# Changing a minibinder against a DUF411 domain-containing protein

The target was a DUF411 domain-containing protein from Hyphomicrobiales.

Target sequence: MKNVQNYLHAALKAKRLTAAAVFMAGSLVITQASADPESTVTVYKTPWCGCCHLWAEAVEQAGYNVTVKDMEDLSGIKKQAGVPAELEGCHTAVMKTGGHTYVLEGHVPLEAMARLADEQPDIRGVAVAGMPMGSLGMGDDPSASYDVDVLPETPSGAPAVFMHMGEGN

Starting binder sequence: GESEEEFERFFEQFLEVIRSFFGNPEPADKYIDIIKKNKDLARELRKAIQKNDPEKVREILEKLGFKDEKILKSMIKDLLEYFNNQ

Backbone model:
Amino acid sequence: MKNVQNYLHAALKAKRLTAAAVFMAGSLVITQASADPESTVTVYKTPWCGCCHLWAEAVEQAGYNVTVKDMEDLSGIKKQAGVPAELEGCHTAVMKTGGHTYVLEGHVPLEAMARLADEQPDIRGVAVAGMPMGSLGMGDDPSASYDVDVLPETPSGAPAVFMHMGEGN
Amino acid sequence: GESEEEFERFFEQFLEVIRSFFGNPEPADKYIDIIKKNKDLARELRKAIQKNDPEKVREILEKLGFKDEKILKSMIKDLLEYFNNQ
Repeated sequence: MKNVQNYLHAALKAKRLTAAAVFMAGSLVITQASADPESTVTVYKTPWCGCCHLWAEAVEQAGYNVTVKDMEDLSGIKKQAGVPAELEGCHTAVMKTGGHTYVLEGHVPLEAMARLADEQPDIRGVAVAGMPMGSLGMGDDPSASYDVDVLPETPSGAPAVFMHMGEGN
Repeated sequence: GESEEEFERFFEQFLEVIRSFFGNPEPADKYIDIIKKNKDLARELRKAIQKNDPEKVREILEKLGFKDEKILKSMIKDLLEYFNNQ
């Protein structure tokens, strides 16, 4: 009498184990999509910089993988990034895209980031000096006029213009 | 009560929130100049923050010249967070 009940419990346990294996075969077919890594942007800002936060949000909403790092003093990061004093913005970001790394100083527009990703120039990065009203995170006015400057690989002469924002692009 | 010393401390902290939000010296100085000329609005702002009243805070910021929707929403959040977490 007791041996028959033990066989029934063992048979039921064995059937449960075989049913679980069937679901694993279907998952492998779904994973053949191309796996190009998404562009990443690390943003260094002071804790209460609201315009820096708005810039980072706009970049994230555009599809970049954004990480924000708050710190009280950005001078070390700006020195390491090679940002000259005349081109400093309120925050410093680092974009990794297509195997390249670019410094994005200040309120860099999405158009400049897209051009960097597409053209992959041999420069350190780009900068928007100060905080121009209407720039990305500063009111987001497409007609706002300001320059995006080149951050050269080595510090040299006057800054070169990477692109101009505003009417007449 | 709300002493002048308490208001003066709030006022200096409010100016610091503005400086931190925009960085120094531009565009923060434009708003700082407006705020210094409108201390009655700053007193109303302190009361609105104490009541945790974001709609009143928004109204006062609009009177102080803040027009951009994203800046207004972010500034309201920062002011309420800054002063209510002290």

All structures and binding effects described here were computed, and only experiments could confirm them.

## 1. E to R at position 81

For the variant with E to R at position 81, binding was expected to be weaker than the starting design's. On binder helix 5, both side chains rested against target W48. The change reversed a charge, but the contacts did not explain the loss. The starting design remained the running best.

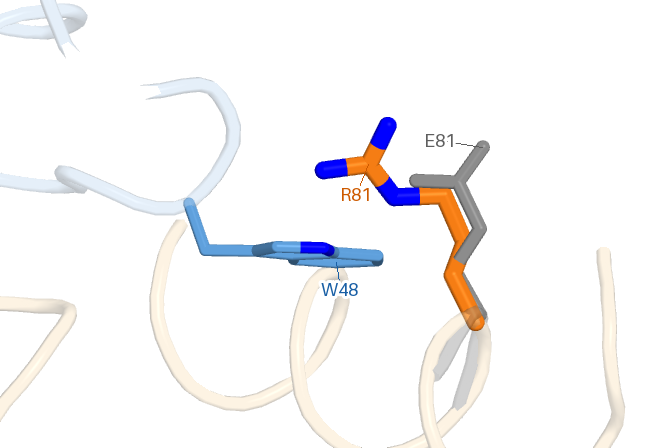
E to R at position 81 beside target W48, with the old side chain gray, the new one orange and target residues blue. Dashes in these pictures mark polar contacts in a single prediction; only those that persist from model to model count as bonds in the text.

## 2. E to R at position 26

With E to R at position 26, the binder's engagement with the target was predicted to be impaired. Binder E26, on helix 2, had no steady partner, and arginine only grazed target E88 and G130. Bringing a positive charge near that glutamate produced no salt bridge, and the change was dropped.

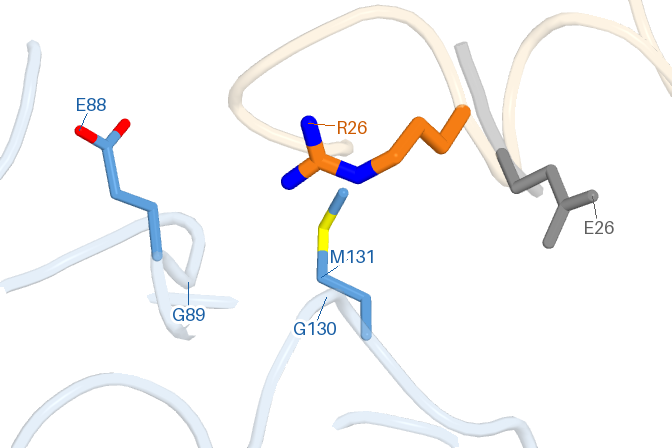
E to R at position 26, with target E88, G89, G130 and M131.

## 3. I to L at position 71 and E to R at position 81

Consider I to L at position 71 together with E to R at position 81. The pair badly hurt predicted binding. Binder I71 had touched target M138, and binder E81 target W48, but the variant could not be placed reliably on the target. The arginine had already been unfavorable alone, while the leucine's own effect was not isolated.

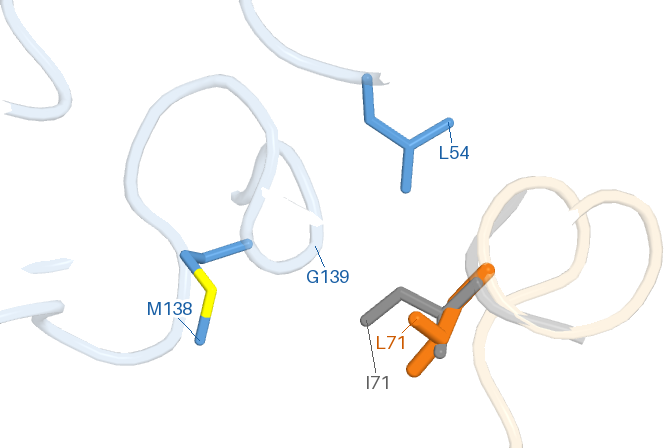
I to L at position 71, overlaid on the earlier pose, with target L54, M138 and G139.

## 4. G to A at position 23 and E to R at position 81

Here G to A at position 23, with E to R at position 81, sharply lowered computed binding. Binder G23 had brushed target M131 from a loop, and binder E81 had met target W48; the new contacts were uncertain. Glycine allows backbone turns that alanine resists, so loop strain may have added to the arginine's cost.

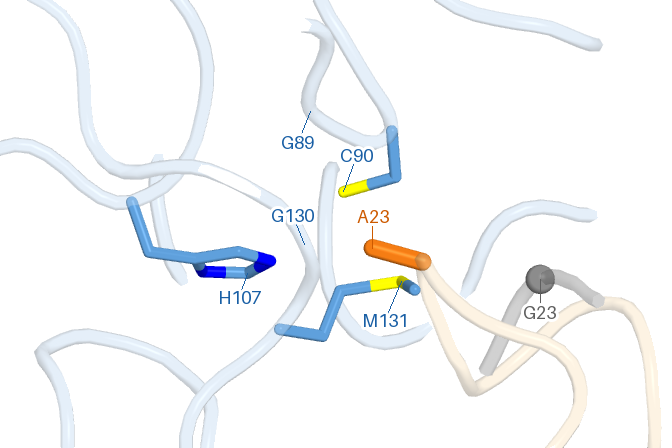
G to A at position 23, overlaid on the earlier pose, with target G89, C90, H107, G130 and M131.

## 5. Y to T at position 82

Y to T at position 82, placed in the running best, seemed highly unfavorable to modelled binding. Binder Y82 had lain against target W48, and with threonine no dependable arrangement emerged. A short, branched side chain probably could not replace a broad ring against tryptophan, and it may also have suited the helix less well.

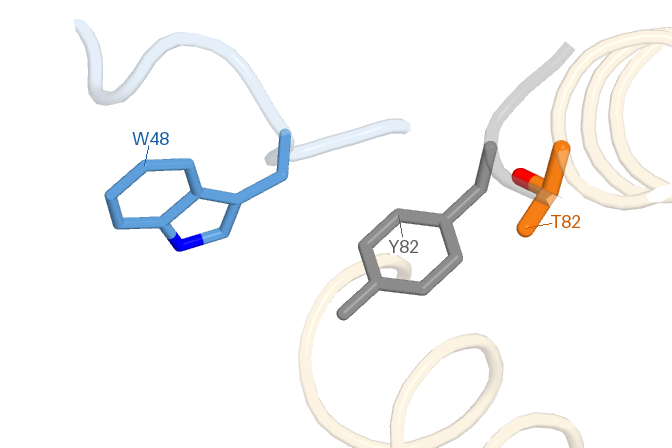
Y to T at position 82, with target W48.

## 6. D to T at position 68 and E to Y at position 81

D to T at position 68 plus E to Y at position 81, compared with the running best, was predicted to reduce affinity greatly. Binder D68 had contacted target G139, and binder E81 target W48. With both negative charges removed, the binder's placement became unclear, and neither change could be blamed separately.

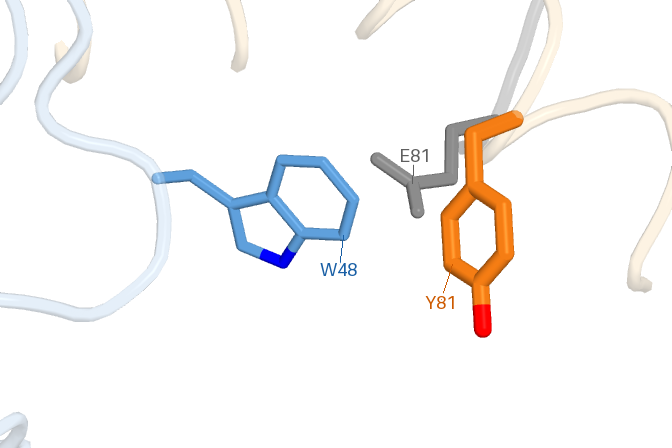
E to Y at position 81, overlaid on the earlier pose, with target W48.

## 7. D to I at position 78 and E to I at position 81

For the variant with D to I at position 78 and E to I at position 81, expected binding was far weaker than the running best's. Both acidic residues had sat against target W48, and the variant had no well-defined fit. Greasy side chains might seem natural partners for tryptophan, but hydrophobicity was apparently not enough.

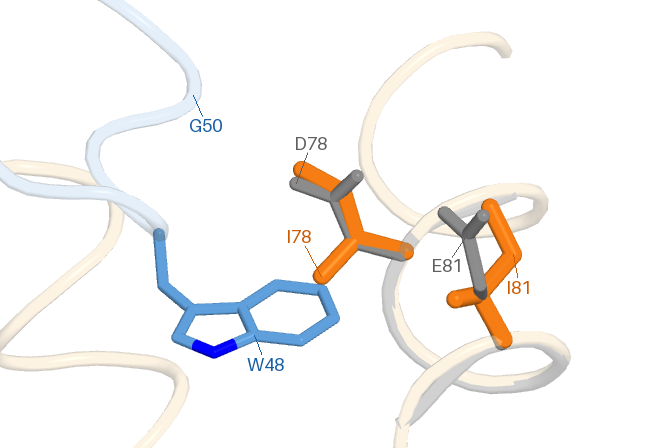
D to I at position 78 and E to I at position 81, overlaid on the earlier pose, with target W48 and G50.

## 8. D to N at position 68

When the binder took on D to N at position 68, its predicted engagement was severely impaired. Binder D68 had met target G139 from a loop, whereas asparagine left the complex uncertain. The two side chains are similar in size, so charge or hydrogen bonding may have mattered in this design, though the contact with glycine did not show why.

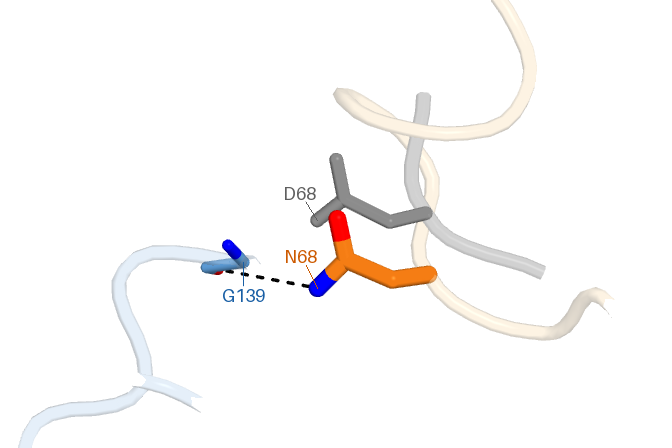
D to N at position 68, with target G139.

## 9. K to F at position 70 and Y to L at position 82

Next came K to F at position 70 with Y to L at position 82. Together they greatly hurt computed binding. Binder K70 had leaned on target L54 and formed a salt bridge with target D140, while binder Y82 had met target W48. No trustworthy placement remained, and losing either the charge or the tyrosine ring could have been responsible.

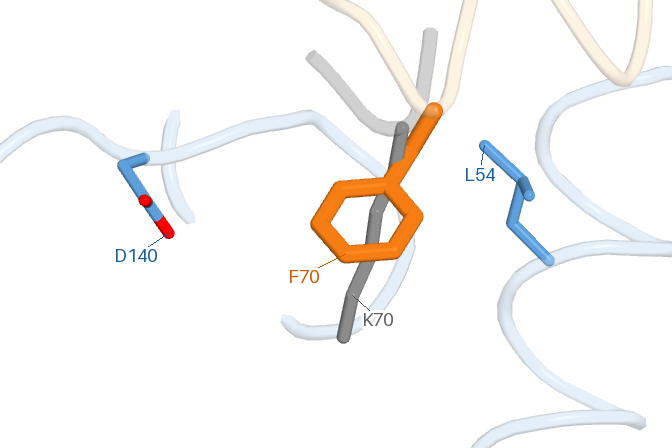
K to F at position 70, with target L54 and D140.

## 10. D to Y at position 68 and I to L at position 71

Here D to Y at position 68, with I to L at position 71, greatly raised predicted binding, and the variant became the running best. Where aspartate had reached only target G139, tyrosine spread across target M133, G134, G139 and D141 and hydrogen-bonded to D141. Binder L71 kept the contact with target M138 and added M133. Glycines leave backbone exposed for a flat ring to lie on, and flexible methionines accommodate leucine, which plausibly explained the gain. Neither change was tried alone, so the credit belonged to the pair.

The binder also shifted. Its S20 gained a backbone hydrogen bond with target C49, its F22 reached target C51, and its Y31 reached target M133. Meanwhile, binder S20 and D78 moved off target W48, and binder P27 left target M138.

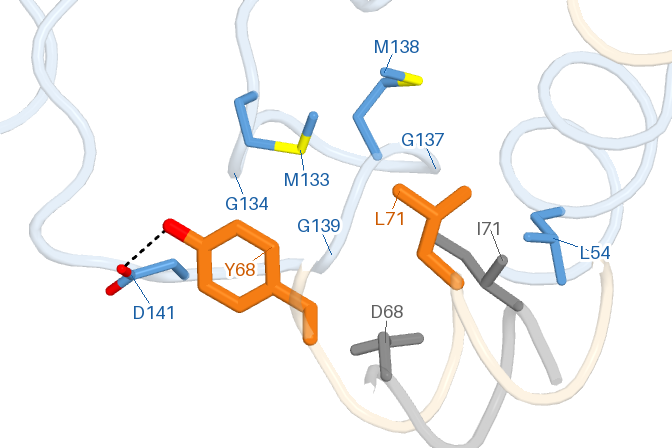
D to Y at position 68 and I to L at position 71, with target residues including M133, G134, M138, G139 and D141.

## 11. E to R at position 81

In the new running best, E to R at position 81 appeared strongly unfavorable to predicted binding. Binder E81 had no persistent target contact in this pose, yet arginine left the whole complex poorly defined. Direct contacts offered no explanation; a disturbed charge balance along helix 5 was one possibility.

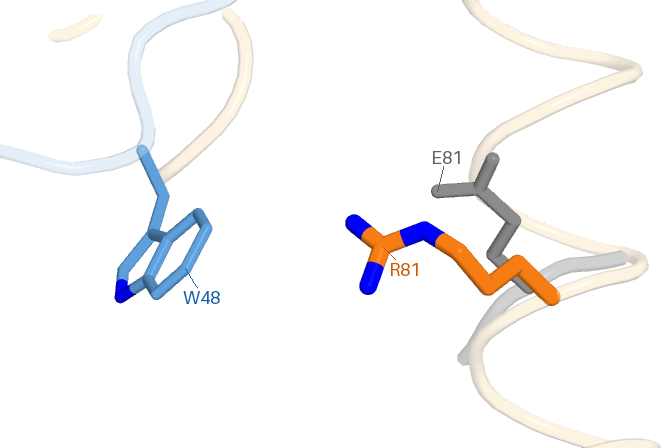
E to R at position 81, overlaid on the earlier pose, with target W48.

## 12. E to R at position 26

E to R at position 26, compared with the running best, was predicted to roughly preserve affinity. Glutamate had no lasting partner, and arginine merely skimmed target A85. The change was not kept. It had been harmful in the starting design, which suggested that its effect depended on the surrounding pose.

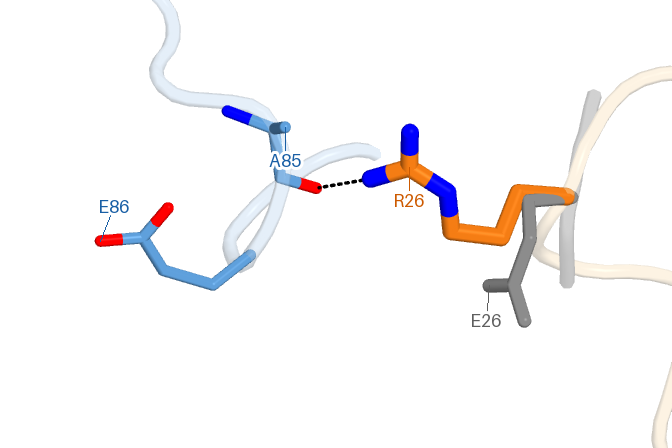
E to R at position 26, with target A85 and E86.

## 13. Y to S at position 68

For the variant with Y to S at position 68, binding was expected to be much weaker than the running best's. Tyrosine had covered target M133, G134, G139 and D141, while serine gave no reliable complex. Serine retained a hydroxyl but presumably lacked the surface to cover that patch and the reach to bond with target D141.

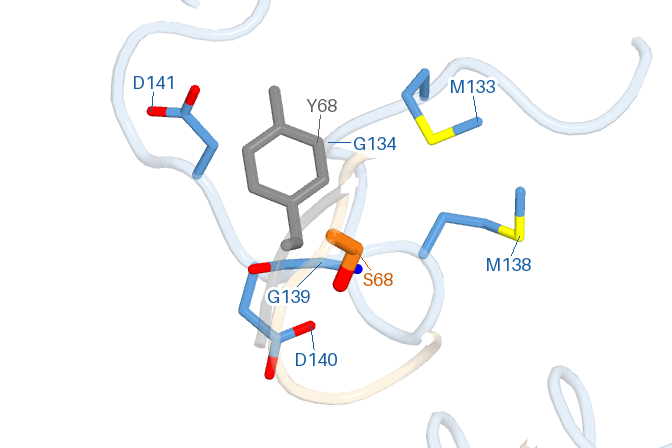
Y to S at position 68, overlaid on the earlier pose, with target residues including M133, G134, G139 and D141.

## 14. F to Y at position 21 and F to L at position 22

With F to Y at position 21 and F to L at position 22, modelled engagement was heavily impaired. On helix 1, binder F21 had nestled against target G50 and C51, hydrogen-bonding backbone to backbone, and binder F22 had touched target C51, M131 and M138. The variant's position was unresolved. An added hydroxyl or a lost ring may have spoiled a close fit, but the effects were not separated.

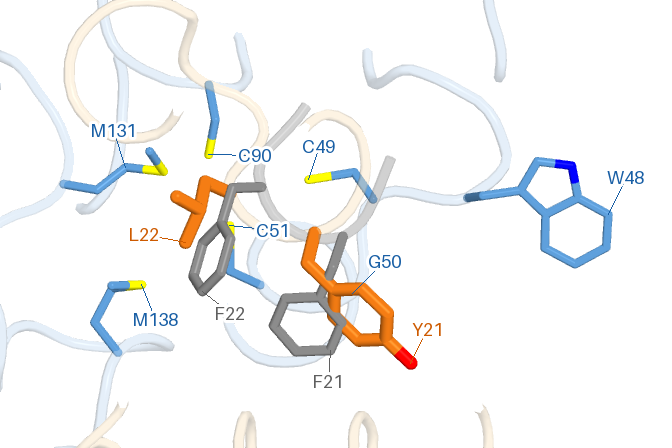
F to Y at position 21 and F to L at position 22, overlaid on the earlier pose, with target residues including G50, C51, M131 and M138.

## 15. Y to V at position 31 and L to Y at position 71

Take Y to V at position 31 with L to Y at position 71. This pair severely hurt predicted binding. Binder Y31 had contacted target M131 and M133, and binder L71 target M133 and M138; the replacements could not be located with confidence. Valine may have left a gap beside these methionines, or the new tyrosine may have crowded them.

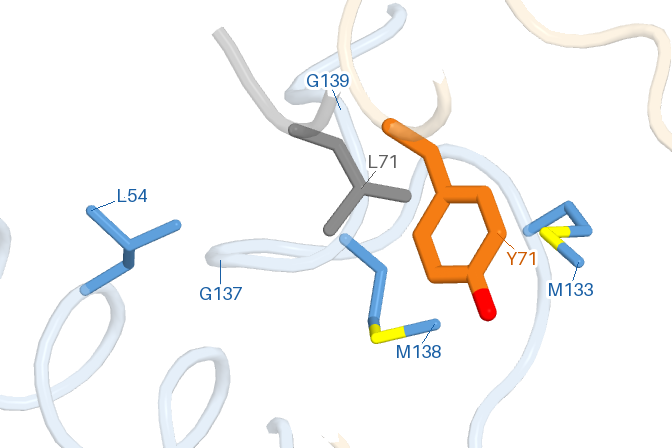
L to Y at position 71, with target L54, M133, G137, M138 and G139.

## 16. K to R at position 70

Here K to R at position 70 steeply lowered computed binding. Binder K70 had formed a salt bridge with target D140, but arginine yielded no convincing arrangement. Because the positive charge was retained, lysine's slimmer shape or bonding geometry probably mattered too.

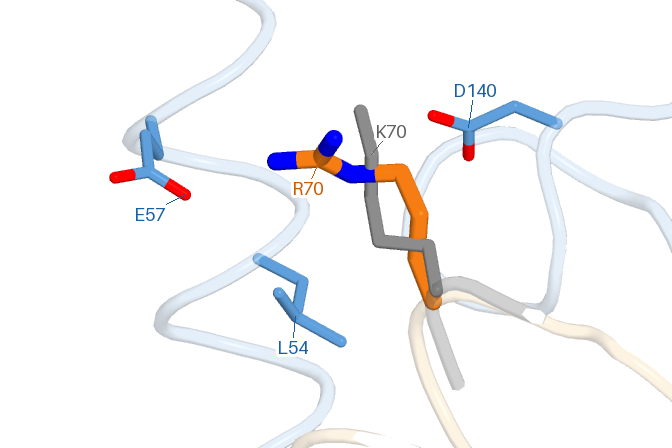
K to R at position 70, overlaid on the earlier pose, with target L54, E57 and D140.

## 17. P to K at position 25

P to K at position 25, placed in the running best, seemed favorable to predicted binding and was carried forward. The loop proline had made no steady contact, whereas lysine formed a salt bridge with target E88 and lay along target C90 and M131. Its charged tip and hydrocarbon stem likely suited this mixed surface, though removing proline could also have relaxed the loop.

Elsewhere, binder S20 regained target W48 and binder L71 reached target G139. Binder F22 lost target C51, and binder Y31 and K67 lost target M133.

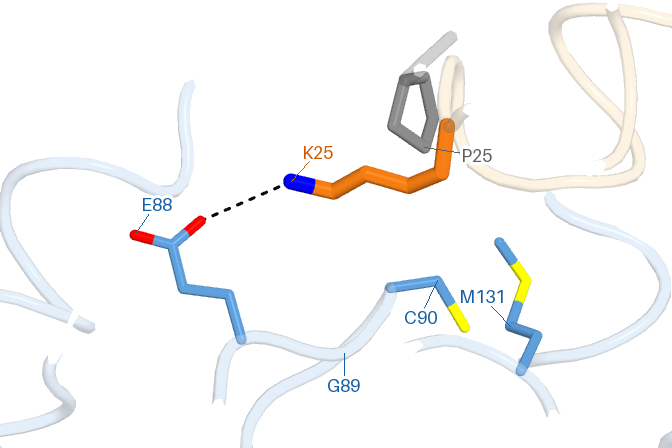
P to K at position 25, with the old binder overlaid on the new pose beside target E88, G89, C90 and M131.

## 18. S to Q at position 20

S to Q at position 20, compared with the running best, was predicted to leave affinity about the same. Both residues touched target W48, and glutamine added a hydrogen bond with target C49. That bond joined backbone atoms and had appeared earlier with serine, so the longer side chain seemed to offer little. Serine was retained.

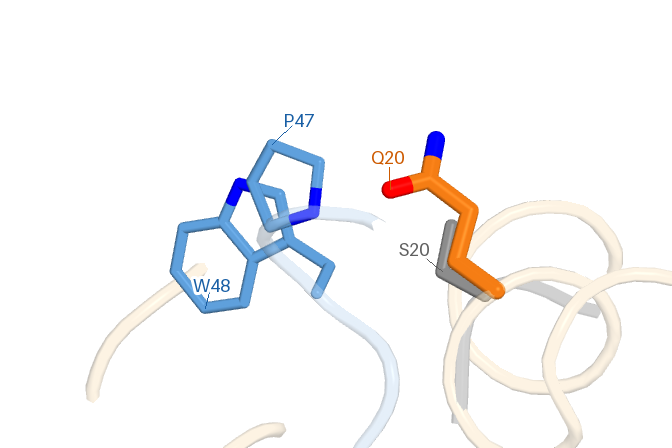
S to Q at position 20, with target P47 and W48.

## The final design and what the target wants

The best design overall was variant 17, predicted to bind far better than the start. It carried P to K at position 25, D to Y at position 68 and I to L at position 71.

Final binder sequence: GESEEEFERFFEQFLEVIRSFFGNKEPADKYIDIIKKNKDLARELRKAIQKNDPEKVREILEKLGFKYEKLLKSMIKDLLEYFNNQ

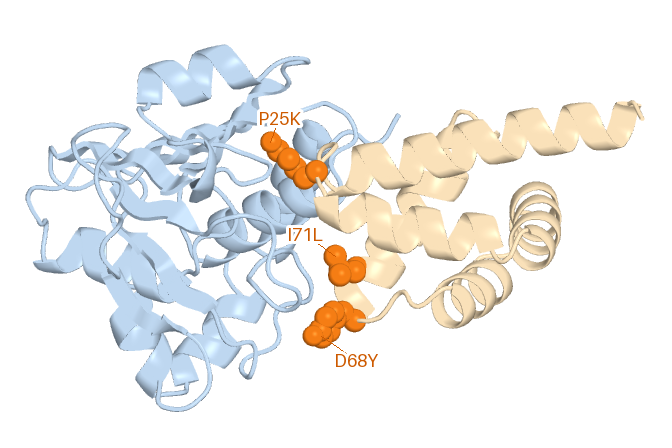
The whole final complex, with the target pale blue, the binder pale orange and side chains that differ from the start as orange spheres.

The predictions favored covering the target's methionine- and glycine-rich loop with tyrosine at binder position 68, hydrogen-bonded to target D141, together with leucine at 71 against target M138. They also favored lysines at binder positions 25 and 70, paired with target E88 and D140 respectively.

The rest of the favored interface was inherited. Binder F21 lay along the backbone of target G50 and C51, binder F22 and P27 met target M131, and binder S74 touched target L54. Binder S20, D78, E81 and Y82 gathered around target W48, where the results supported keeping an aromatic ring at 82 and glutamate at 81.

In the binder, the predictions argued against serine or asparagine at 68, threonine at 82, and arginine at 70 or 81. Replacing both phenylalanines, putting isoleucines at 78 and 81, or combining valine at 31 with tyrosine at 71 was also disfavored, though these were tested only as pairs. Arginine at 26, which only grazed the target, brought no predicted benefit; added charge was favored where it found a salt-bridge partner and its side chain had a surface to lie against.